Side-chain substitutions in a minibinder against a Mov34/MPN/PAD-1 family protein

The site on this Mov34/MPN/PAD-1 family protein from Pseudomonadota posed a problem of mixed chemistry. Aromatic and aliphatic side chains lay beside carboxylates and exposed backbone, so a binder had to cover nonpolar surface while accommodating polar groups. The starting design, a helical minibinder of 73 residues, approached it mainly through its first helix.

Target sequence: MSILWIEERAVDGINAEACRAYPQETGGILVGYIADGELPVVVTVVGPGPDAVHQRDRFQPDHAWQCERLDELYDRSAGVLVYLGDWHTHPDGSPQMSWLDRKTIRAIARHAPAQCAQPLMLIGGGSPGGWQWVGHRFRSERLLGMLIFCEVLEVRRFRPPEEMLFEYETDYEGWPRRSEG

Starting binder: MSEEEKEERAFFRVNFLIAKLRQLLKRNGEEEAIRKARKLIRRLKFSDSEREYLRTLMRRKGYSEDFIRSILA

Modelled complex:
């Protein structure tokens, strides 16, 4: 089973957002690079955005906001950090891909501007205090998308070496700011 | 530090360098990319084993021996 590496602060971030939105769905973007052996290294994540729609069985991200955050990360990293895929939650559900998830990941893989032929989908199932995260990666399709094949990836946390932290430029900025009231 | 921790540290450091090198080459002329990559390798104090791992990955990715030698000089 291949590995999806994810930075420990990024894991803390998706757990916190999952808890905040519960019992509604939430999600965001996985950002990083591909290491030797086709191993994805998720360095940071982007959240849903301020205009996202959260429902118990549906999540619509704030796409424009997320694209702006992705552009900022790309520029700050001088192009090292790129889009790797999506993350989202299944409140009180399984971290397995639904039929709609499979259709979505195929659509991402076929979206040429993303330049991401094997996108990831990191899915969290459960509830506060017990989120289970499972990685998925698009591999292939048959019969014009009627059969969509994805690989399951073991999620493994890493802590970047301290001397590398500034090279990542990964201060977490991918969540909506609280309004001043 | 355990042996596993040392291997993971080297994995992330060297693979980040490879990703950075691709971008340096896209955004700069070759000479400037080499200069910047060498600076980064020295600043991060790559060990002999990390330099060997980097050399191995660069060969796998199709870089010429002359270029690899320049990066690791």
């Amino acid at each position: 089973m291949s590995i999806l590496w994810i930075e420990e602060r990024a894991v803390d971030g998706i757990n916190a957002e999952a808890c905040r939105a519960y019992p509604q769905e939430t999600g965001g973007i996985l950002v990083g690079y591909i290491a030797d052996g086709e191993l994805p290294v998720v360095v940071t994540v982007v959240g849903p955005g301020p205009d996202a729609v959260h429902q118990r069985d549906r999540f619509q991200p704030d796409h424009a906001w997320q694209c702006e955050r992705l552009d900022e990360l790309y520029d700050r990293s001088a192009g090292v950090l790129v889009y790797l895929g999506d993350w989202h939650t299944h409140p009180d559900g399984s971290p397995q891909m639904s039929w709609l998830d499979r259709k979505t990941i195929r659509a991402i893989a076929r979206h040429a501007p993303a330049q991401c032929a094997q996108p990831l989908m990191l899915i969290g199932g459960g509830s506060p205090g017990g989120w289970q995260w499972v990685g998925h990666r698009f591999r292939s399709e048959r019969l014009l998308g009627m059969l969509i094949f994805c690989e399951v990836l073991e999620v493994r946390r890493f802590r970047p070496p301290e001397e590398m932290l500034f090279e990542y430029e990964t201060d977490y900025e991918g969540w909506p700011r609280r309004s001043e009231g | 530090m355990s042996e596993e921790e040392k291997e993971e540290r080297a994995f992330f450091r060297v693979n980040f360098l490879i990703a950075k090198l691709r971008q340096l080459l896209k955004r700069n002329g070759e000479e400037e990319a080499i200069r910047k990559a060498r600076k980064l390798i020295r600043r991060l104090k790559f060990s002999d084993s990390e330099r060997e791992y980097l050399r191995t990955l660069m060969r796998r990715k199709g870089y010429s021996e002359d270029f690899i030698r320049s990066i690791l000089a």

All structures and outcomes here came from computational prediction and assessment of the interface, and none was measured. Each variant was made from and compared with the current lead, initially the starting design.

1. The substitution p.Leu44Ser changed a leucine in binder helix 2 that packed against target Glu163 and Met164. Our model estimated that it left binding essentially unchanged. Serine only grazed Glu163, and binder Gln23 lost its hydrogen bond to the backbone of target Gly79. The leucine's packing apparently contributed little. The current lead stayed.

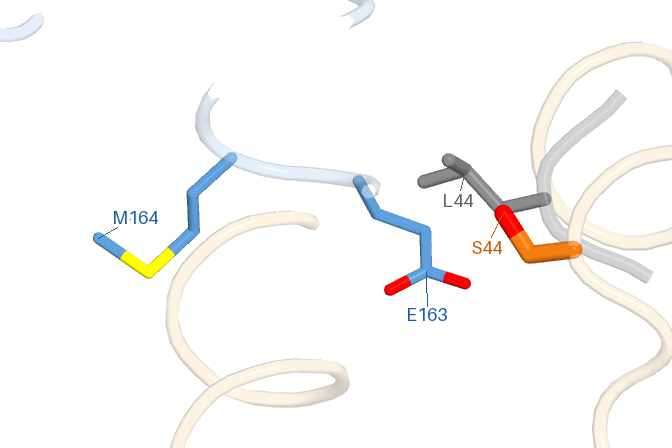
The p.Leu44Ser site beside target Glu163 and Met164, with the old side chain gray, the new one orange and target residues blue. In every panel, a dashed line is a polar contact in that particular model; some don't hold up in repeat predictions, and the text doesn't count them.

2. The pair p.Phe12Met/p.Ala19Pro altered binder helix 1, where Phe12 rested on target Trp5, Val41 and Phe158, and Ala19 on target Tyr33. My read was a probable large loss in affinity. Methionine lost Val41, proline touched target Phe166 as well as Tyr33, and the binder shifted, breaking the salt bridge from its Arg9 to target Glu163. Proline lacks the amide hydrogen that a helix uses and may have distorted this one, but the substitutions were not separated. Neither was kept.

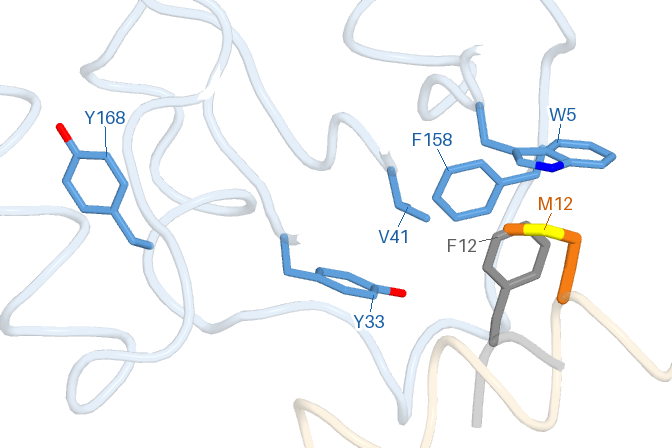
The p.Phe12Met site with target Trp5, Val41 and Phe158.

3. In p.Arg13Lys/p.Lys20Gln, both positions lay in helix 1. Arg13 packed on target Pro161 and Met164 and paired with Glu163, while Lys20 touched target Val80. In silico, the pair made no real difference to affinity. Lys13 retained the salt bridge and Met164 but lost Pro161, and Gln20 still met Val80. Preserving the charge pair and most of the packing probably explained the tolerance. The current lead was unchanged.

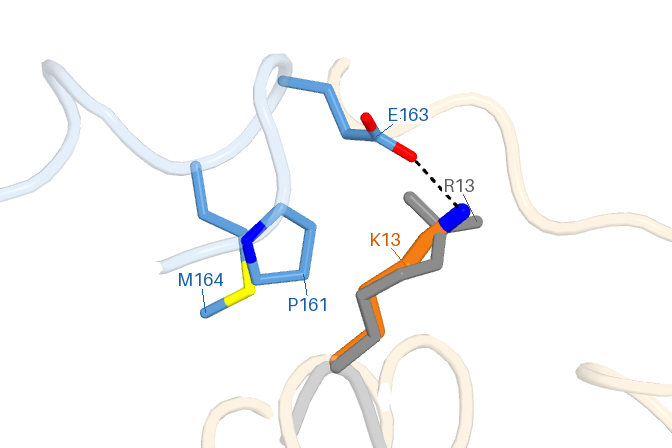
The p.Arg13Lys site with target Pro161, Glu163 and Met164.

4. The substitution p.Arg27Val replaced an arginine late in helix 1 that lay against target Ala78 and hydrogen-bonded to its backbone. Introduced into this binder, it was a predicted setback for binding. Valine made no persistent target contact, presumably because it had neither the reach nor a side-chain donor for that loop. Arg27 was retained.

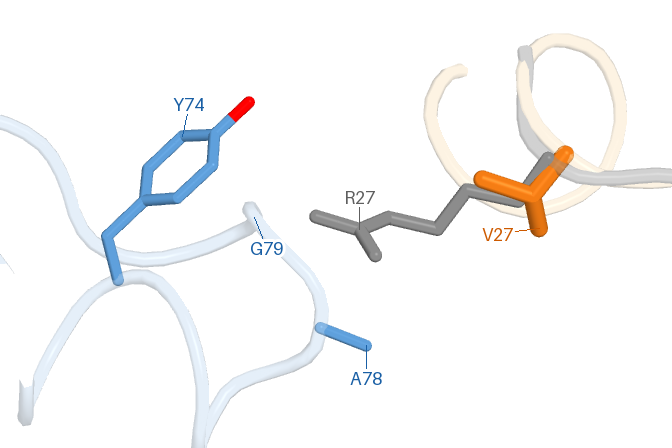
The p.Arg27Val site with target Tyr74, Ala78 and Gly79.

5. With p.Phe12Gln, a polar amide replaced the ring that sat on target Trp5, Val41 and Phe158. Our model estimated about the same binding as before. Glutamine kept only Phe158, and the contacts did not explain why shedding the other packing cost so little. The variant was not adopted.

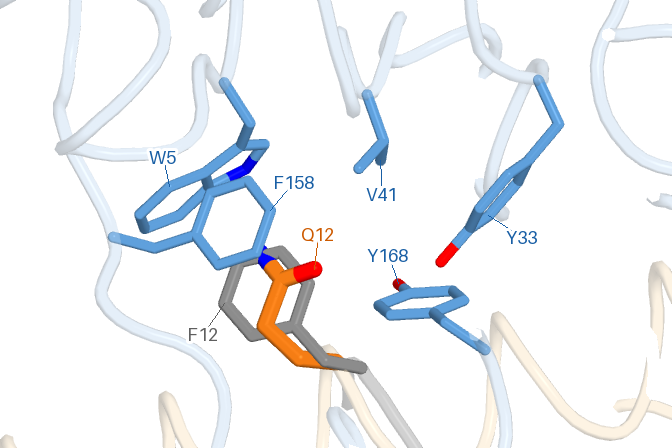
The p.Phe12Gln site with target Trp5, Val41 and Phe158.

6. The pair p.Arg9Asp/p.Arg43Lys changed Arg9 in helix 1, which touched target Pro161 and paired with Glu163, and Arg43 in helix 2, which paired with target Glu167. I read the result as a likely steep drop in affinity. Asp9 had no stable contact, and Lys43 merely packed against Glu163. The binder moved, and its Arg13 also lost the bridge to Glu163. Reversing a charge near this acidic stretch was a plausible cause, though this variant could not apportion the loss. Both were discarded.

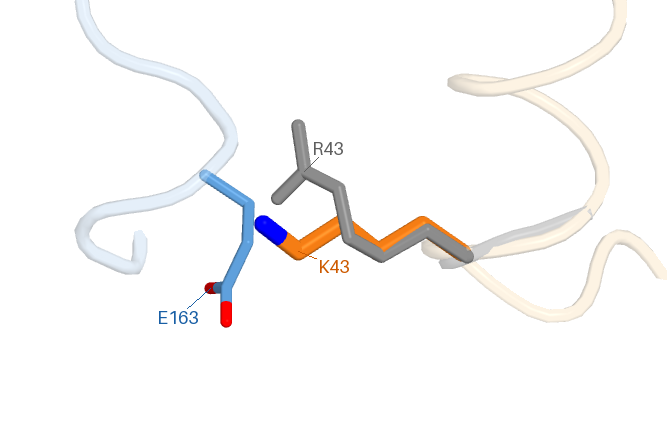
The p.Arg43Lys site near target Glu163, with the old binder laid onto the new pose.

7. In p.Arg13Ser/p.Arg43Tyr, neutral residues replaced Arg13, which met target Pro161, Glu163 and Met164, and Arg43, the partner of target Glu167. In silico, the pair lowered affinity. Ser13 only brushed Met164, and Tyr43 scarcely reached Glu163. Both salt bridges disappeared, as did the packing of binder Glu8 on target Trp5. Poorer charge complementarity probably contributed, though neither substitution was isolated. The current lead stood.

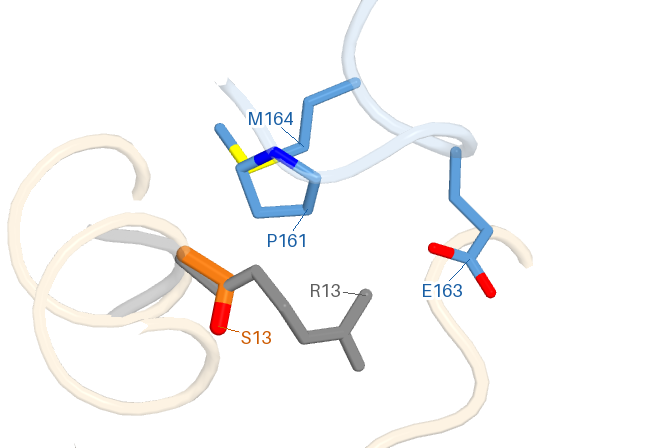
The p.Arg13Ser site with target Pro161, Glu163 and Met164.

8. The substitution p.Leu44Tyr returned to the helix 2 leucine that lay on target Glu163 and Met164. In this binder, it was a predicted improvement for binding. Tyrosine kept both contacts and added packing and a hydrogen bond to target Glu167, while binder Leu40 and Arg43 lost their hold on that glutamate. Binder Phe12 also gained target Pro161. Since serine here had been neutral, the benefit probably came from a ring long enough to carry a hydroxyl to the carboxylate. This variant became the current lead.

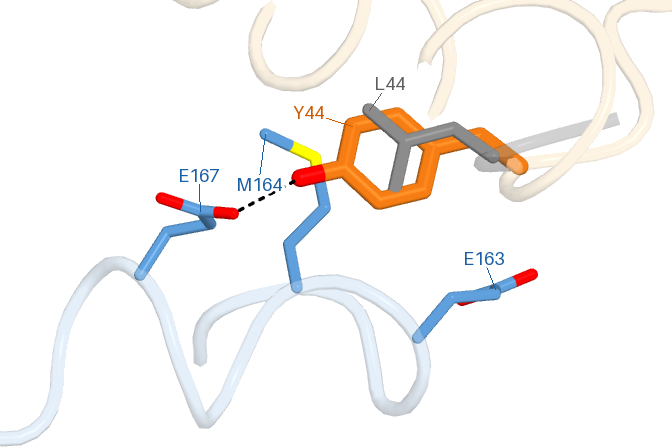
The p.Leu44Tyr site with target Glu163, Met164 and Glu167.

9. With p.Arg9Glu, the charge was reversed on the binder residue that lay against target Pro161 and paired with Glu163. Our model estimated that this sharply diminished binding. Glutamate still touched Pro161 but placed its negative charge close to Glu163. Attraction had apparently become repulsion, and a new bridge from binder Lys20 to target Glu167 did not compensate. Arg9 stayed.

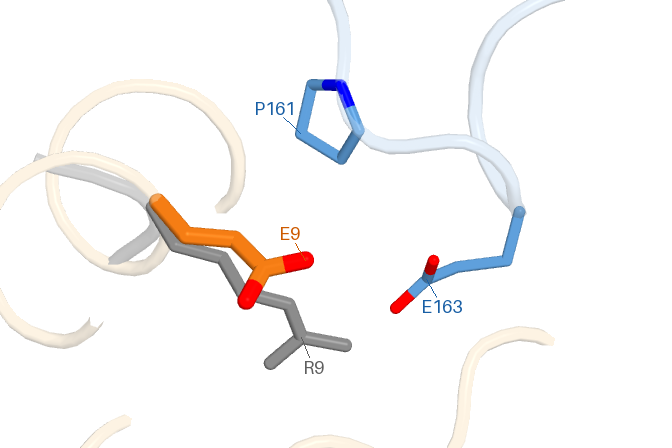
The p.Arg9Glu site with target Pro161 and Glu163.

10. The substitution p.Asn15Gln lengthened a helix 1 amide that packed on target Ala35 and hydrogen-bonded to the backbone of Asp36. My read was that affinity probably fell a long way. Glutamine kept both interactions and added packing on Asp36, so the contacts did not account for the result. The extra methylene may have fitted poorly at such close quarters. Asn15 was retained.

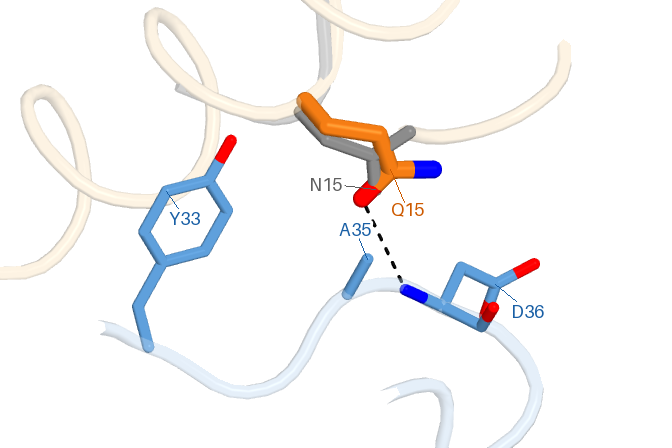
The p.Asn15Gln site with target Tyr33, Ala35 and Asp36.

11. The pair p.Arg13Lys/p.Phe16Leu changed neighboring turns of helix 1. Arg13 met target Pro161, Glu163 and Met164, and Phe16 lay among target Tyr33, Val80, Met164, Glu167 and Tyr168. In silico, the pair raised affinity. Lys13 preserved the arginine's contacts, including the salt bridge, while Leu16 kept Tyr33, Met164 and Glu167. Binder Lys20 gained a bridge to target Glu167, and binder Arg27 a hydrogen bond to target Tyr74. The smaller leucine may have let the helix settle more favorably, but neither substitution was tested alone. Both were carried into the current lead, alongside Tyr44.

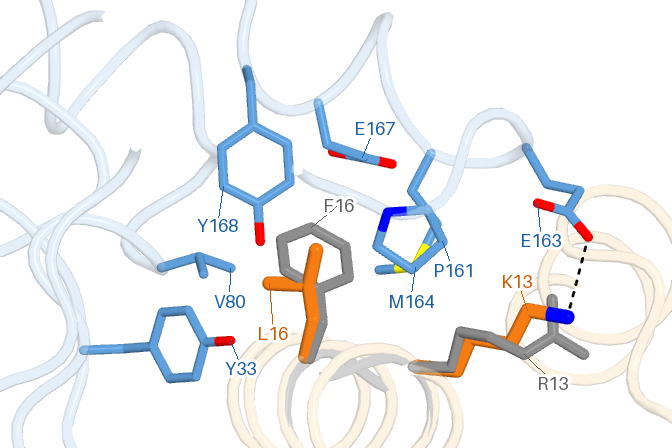
The p.Arg13Lys/p.Phe16Leu sites with target Tyr33, Val80, Pro161, Glu163, Met164, Glu167 and Tyr168.

12. The substitution p.Arg9Asp, now on its own, replaced the arginine that touched target Pro161 and paired with Glu163. Introduced here, it was a major predicted setback for binding. No reliable binding pose emerged, so no new contacts could be assigned. Together with the glutamate variant, this suggested that an acid at position 9 clashed with the target's negative charge at either side-chain length. It was not kept.

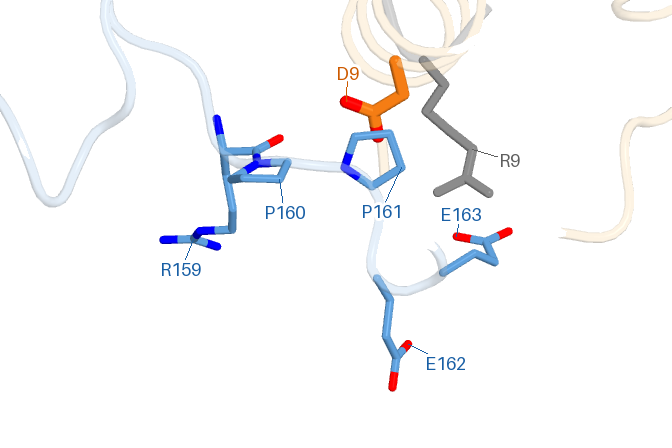
The p.Arg9Asp site near target Pro161, Glu162 and Glu163, with the variant laid onto the earlier design's pose.

13. In p.Lys13Tyr/p.Arg60Lys, Lys13 had packed on target Pro161 and Met164 and paired with Glu163, while Arg60 in helix 3 had paired with target Asp36. Our model estimated much weaker binding. Tyr13 touched only Pro161, and binder Arg9 also lost its bridge to Glu163. Lys60 still paired with Asp36, which made position 13 the likelier cause without proving it. The current lead remained.

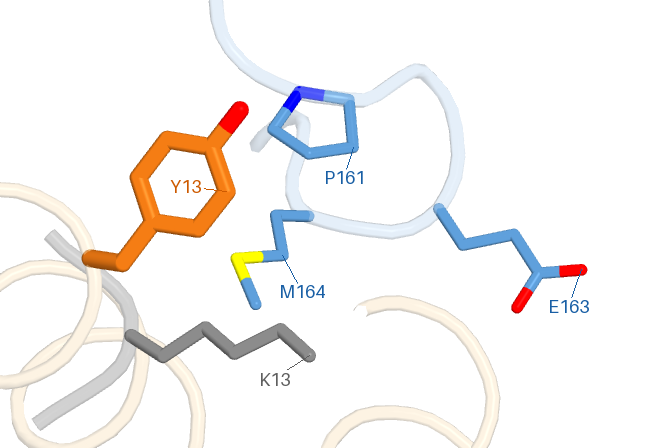
The p.Lys13Tyr site with target Pro161, Glu163 and Met164.

14. The substitution p.Arg60Glu reversed the charge of the helix 3 arginine paired with target Asp36. My read was probably no real difference in affinity. Glu60 sat close to the like-charged Asp36, yet the penalty seen at position 9 did not appear. This peripheral pair may have been weakened by solvent, or covered by binder Lys61, which also bridged to Asp36. Arg60 was left in place.

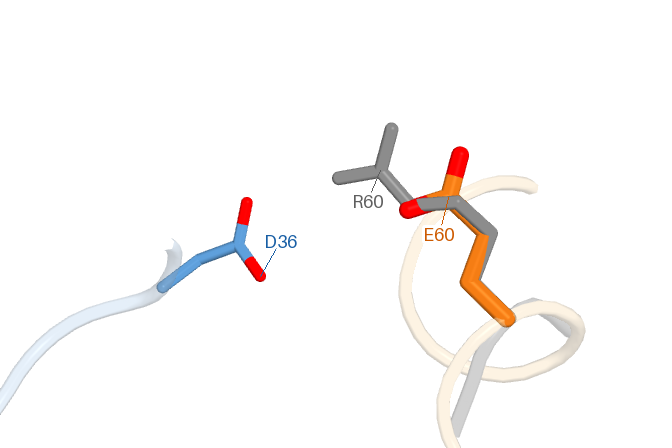
The p.Arg60Glu site with target Asp36.

15. With p.Lys61Tyr, an aromatic residue replaced that neighboring lysine and its salt bridge to target Asp36. In silico, this reduced affinity. Tyrosine packed on Asp36 and hydrogen-bonded to the backbone of target Asp36 and Gly37, while binder Leu57 lost contact with Asp36. The new bonds apparently did not repay the lost charge pair and packing. Lys61 stayed.

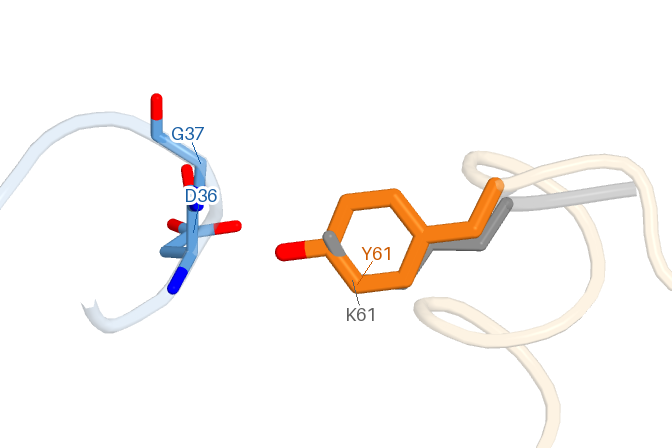
The p.Lys61Tyr site with target Asp36 and Gly37.

16. The substitution p.Phe12Gln was repeated in the current lead, where the ring touched target Pro161 as well as Trp5, Val41 and Phe158. In this background, it was a severe predicted setback for binding. Glutamine kept Trp5 and Phe158, but the binder repositioned. Its Arg9 lost the bridge to target Glu163, and its Lys13 left Pro161 and Met164. Because the same substitution had been neutral in the starting design, the intervening changes, perhaps the smaller residue at 16, seemed to have increased reliance on this ring. Phe12 was retained.

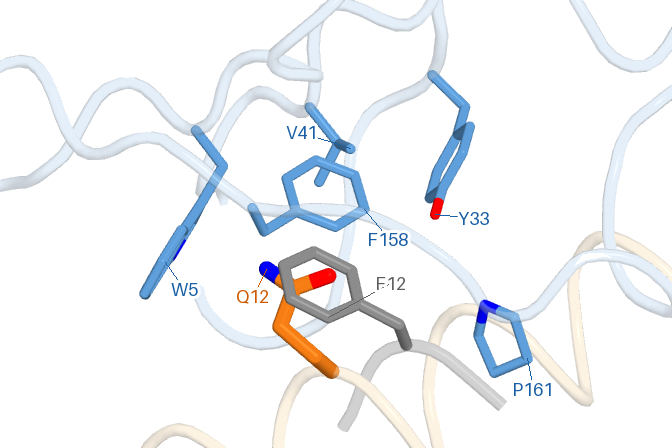
The p.Phe12Gln site with target Trp5, Val41, Phe158 and Pro161.

17. The substitution p.Phe11Tyr added a hydroxyl to a helix 1 ring that lay on target Trp5, Ala35 and Leu39. Our model estimated that it weakened binding. Tyrosine kept Ala35 and hydrogen-bonded to the backbone of target Asp36, but left Trp5 and Leu39. The binder's Arg27 lost its bond to target Tyr74, and its Lys61 the bridge to Asp36. Satisfying the hydroxyl may have drawn the ring off its nonpolar seat. The variant was not adopted.

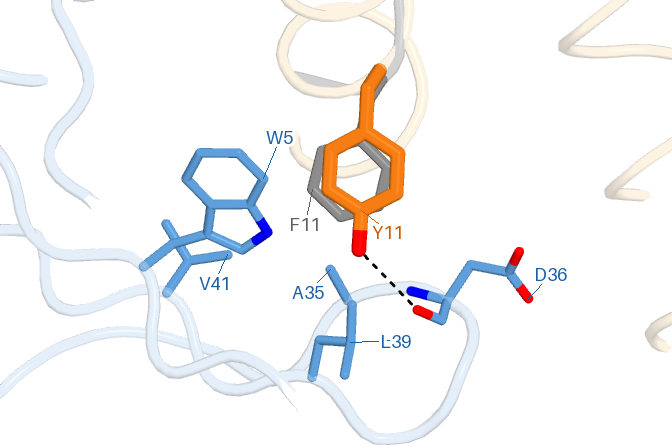
The p.Phe11Tyr site with target Trp5, Ala35, Asp36 and Leu39.

The best design overall was variant 11, carrying p.Arg13Lys/p.Phe16Leu/p.Leu44Tyr. It had a confidently modelled interface and was predicted to bind better than the starting design.

Final binder: MSEEEKEERAFFKVNLLIAKLRQLLKRNGEEEAIRKARKLIRRYKFSDSEREYLRTLMRRKGYSEDFIRSILA

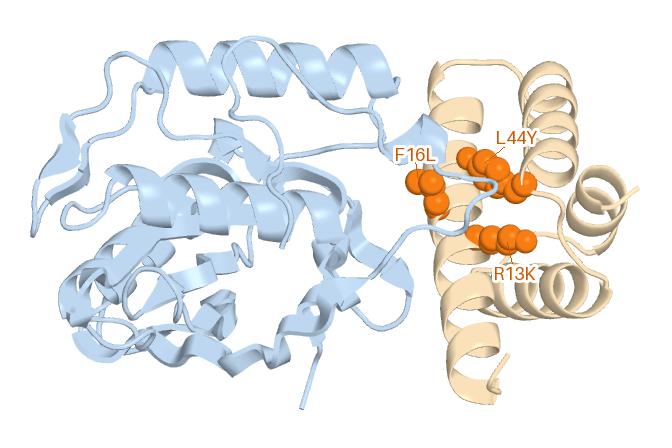
The whole final complex, with the target pale blue, the binder pale orange and side chains that differ from the start as orange spheres.

For this target, the predictions favored a first helix that combined nonpolar packing with well-placed positive charge. Binder Phe11 and Phe12 covered the patch around target Trp5, Leu39, Val41 and Phe158, while Arg9 and a basic residue at 13 faced target Glu163. Leucine at 16 was favored in combination with Lys13. The short amide of Asn15 suited the backbone at target Asp36, and the long donor of Arg27 reached target Tyr74 and Ala78. Beyond that helix, the predictions favored Tyr44 against target Glu167 and Lys61 near target Asp36, whereas position 60 tolerated even a charge reversal.

The predictions argued against acids at binder position 9, glutamine at 15, valine at 27, tyrosine at 11 or 61, and glutamine at 12 in the final background. Proline at 19 and uncharged residues at 13 were also suspect, though tested only in pairs. An added hydrogen bond did not assure a predicted gain, and a substitution tolerated in one design could be costly in its successor.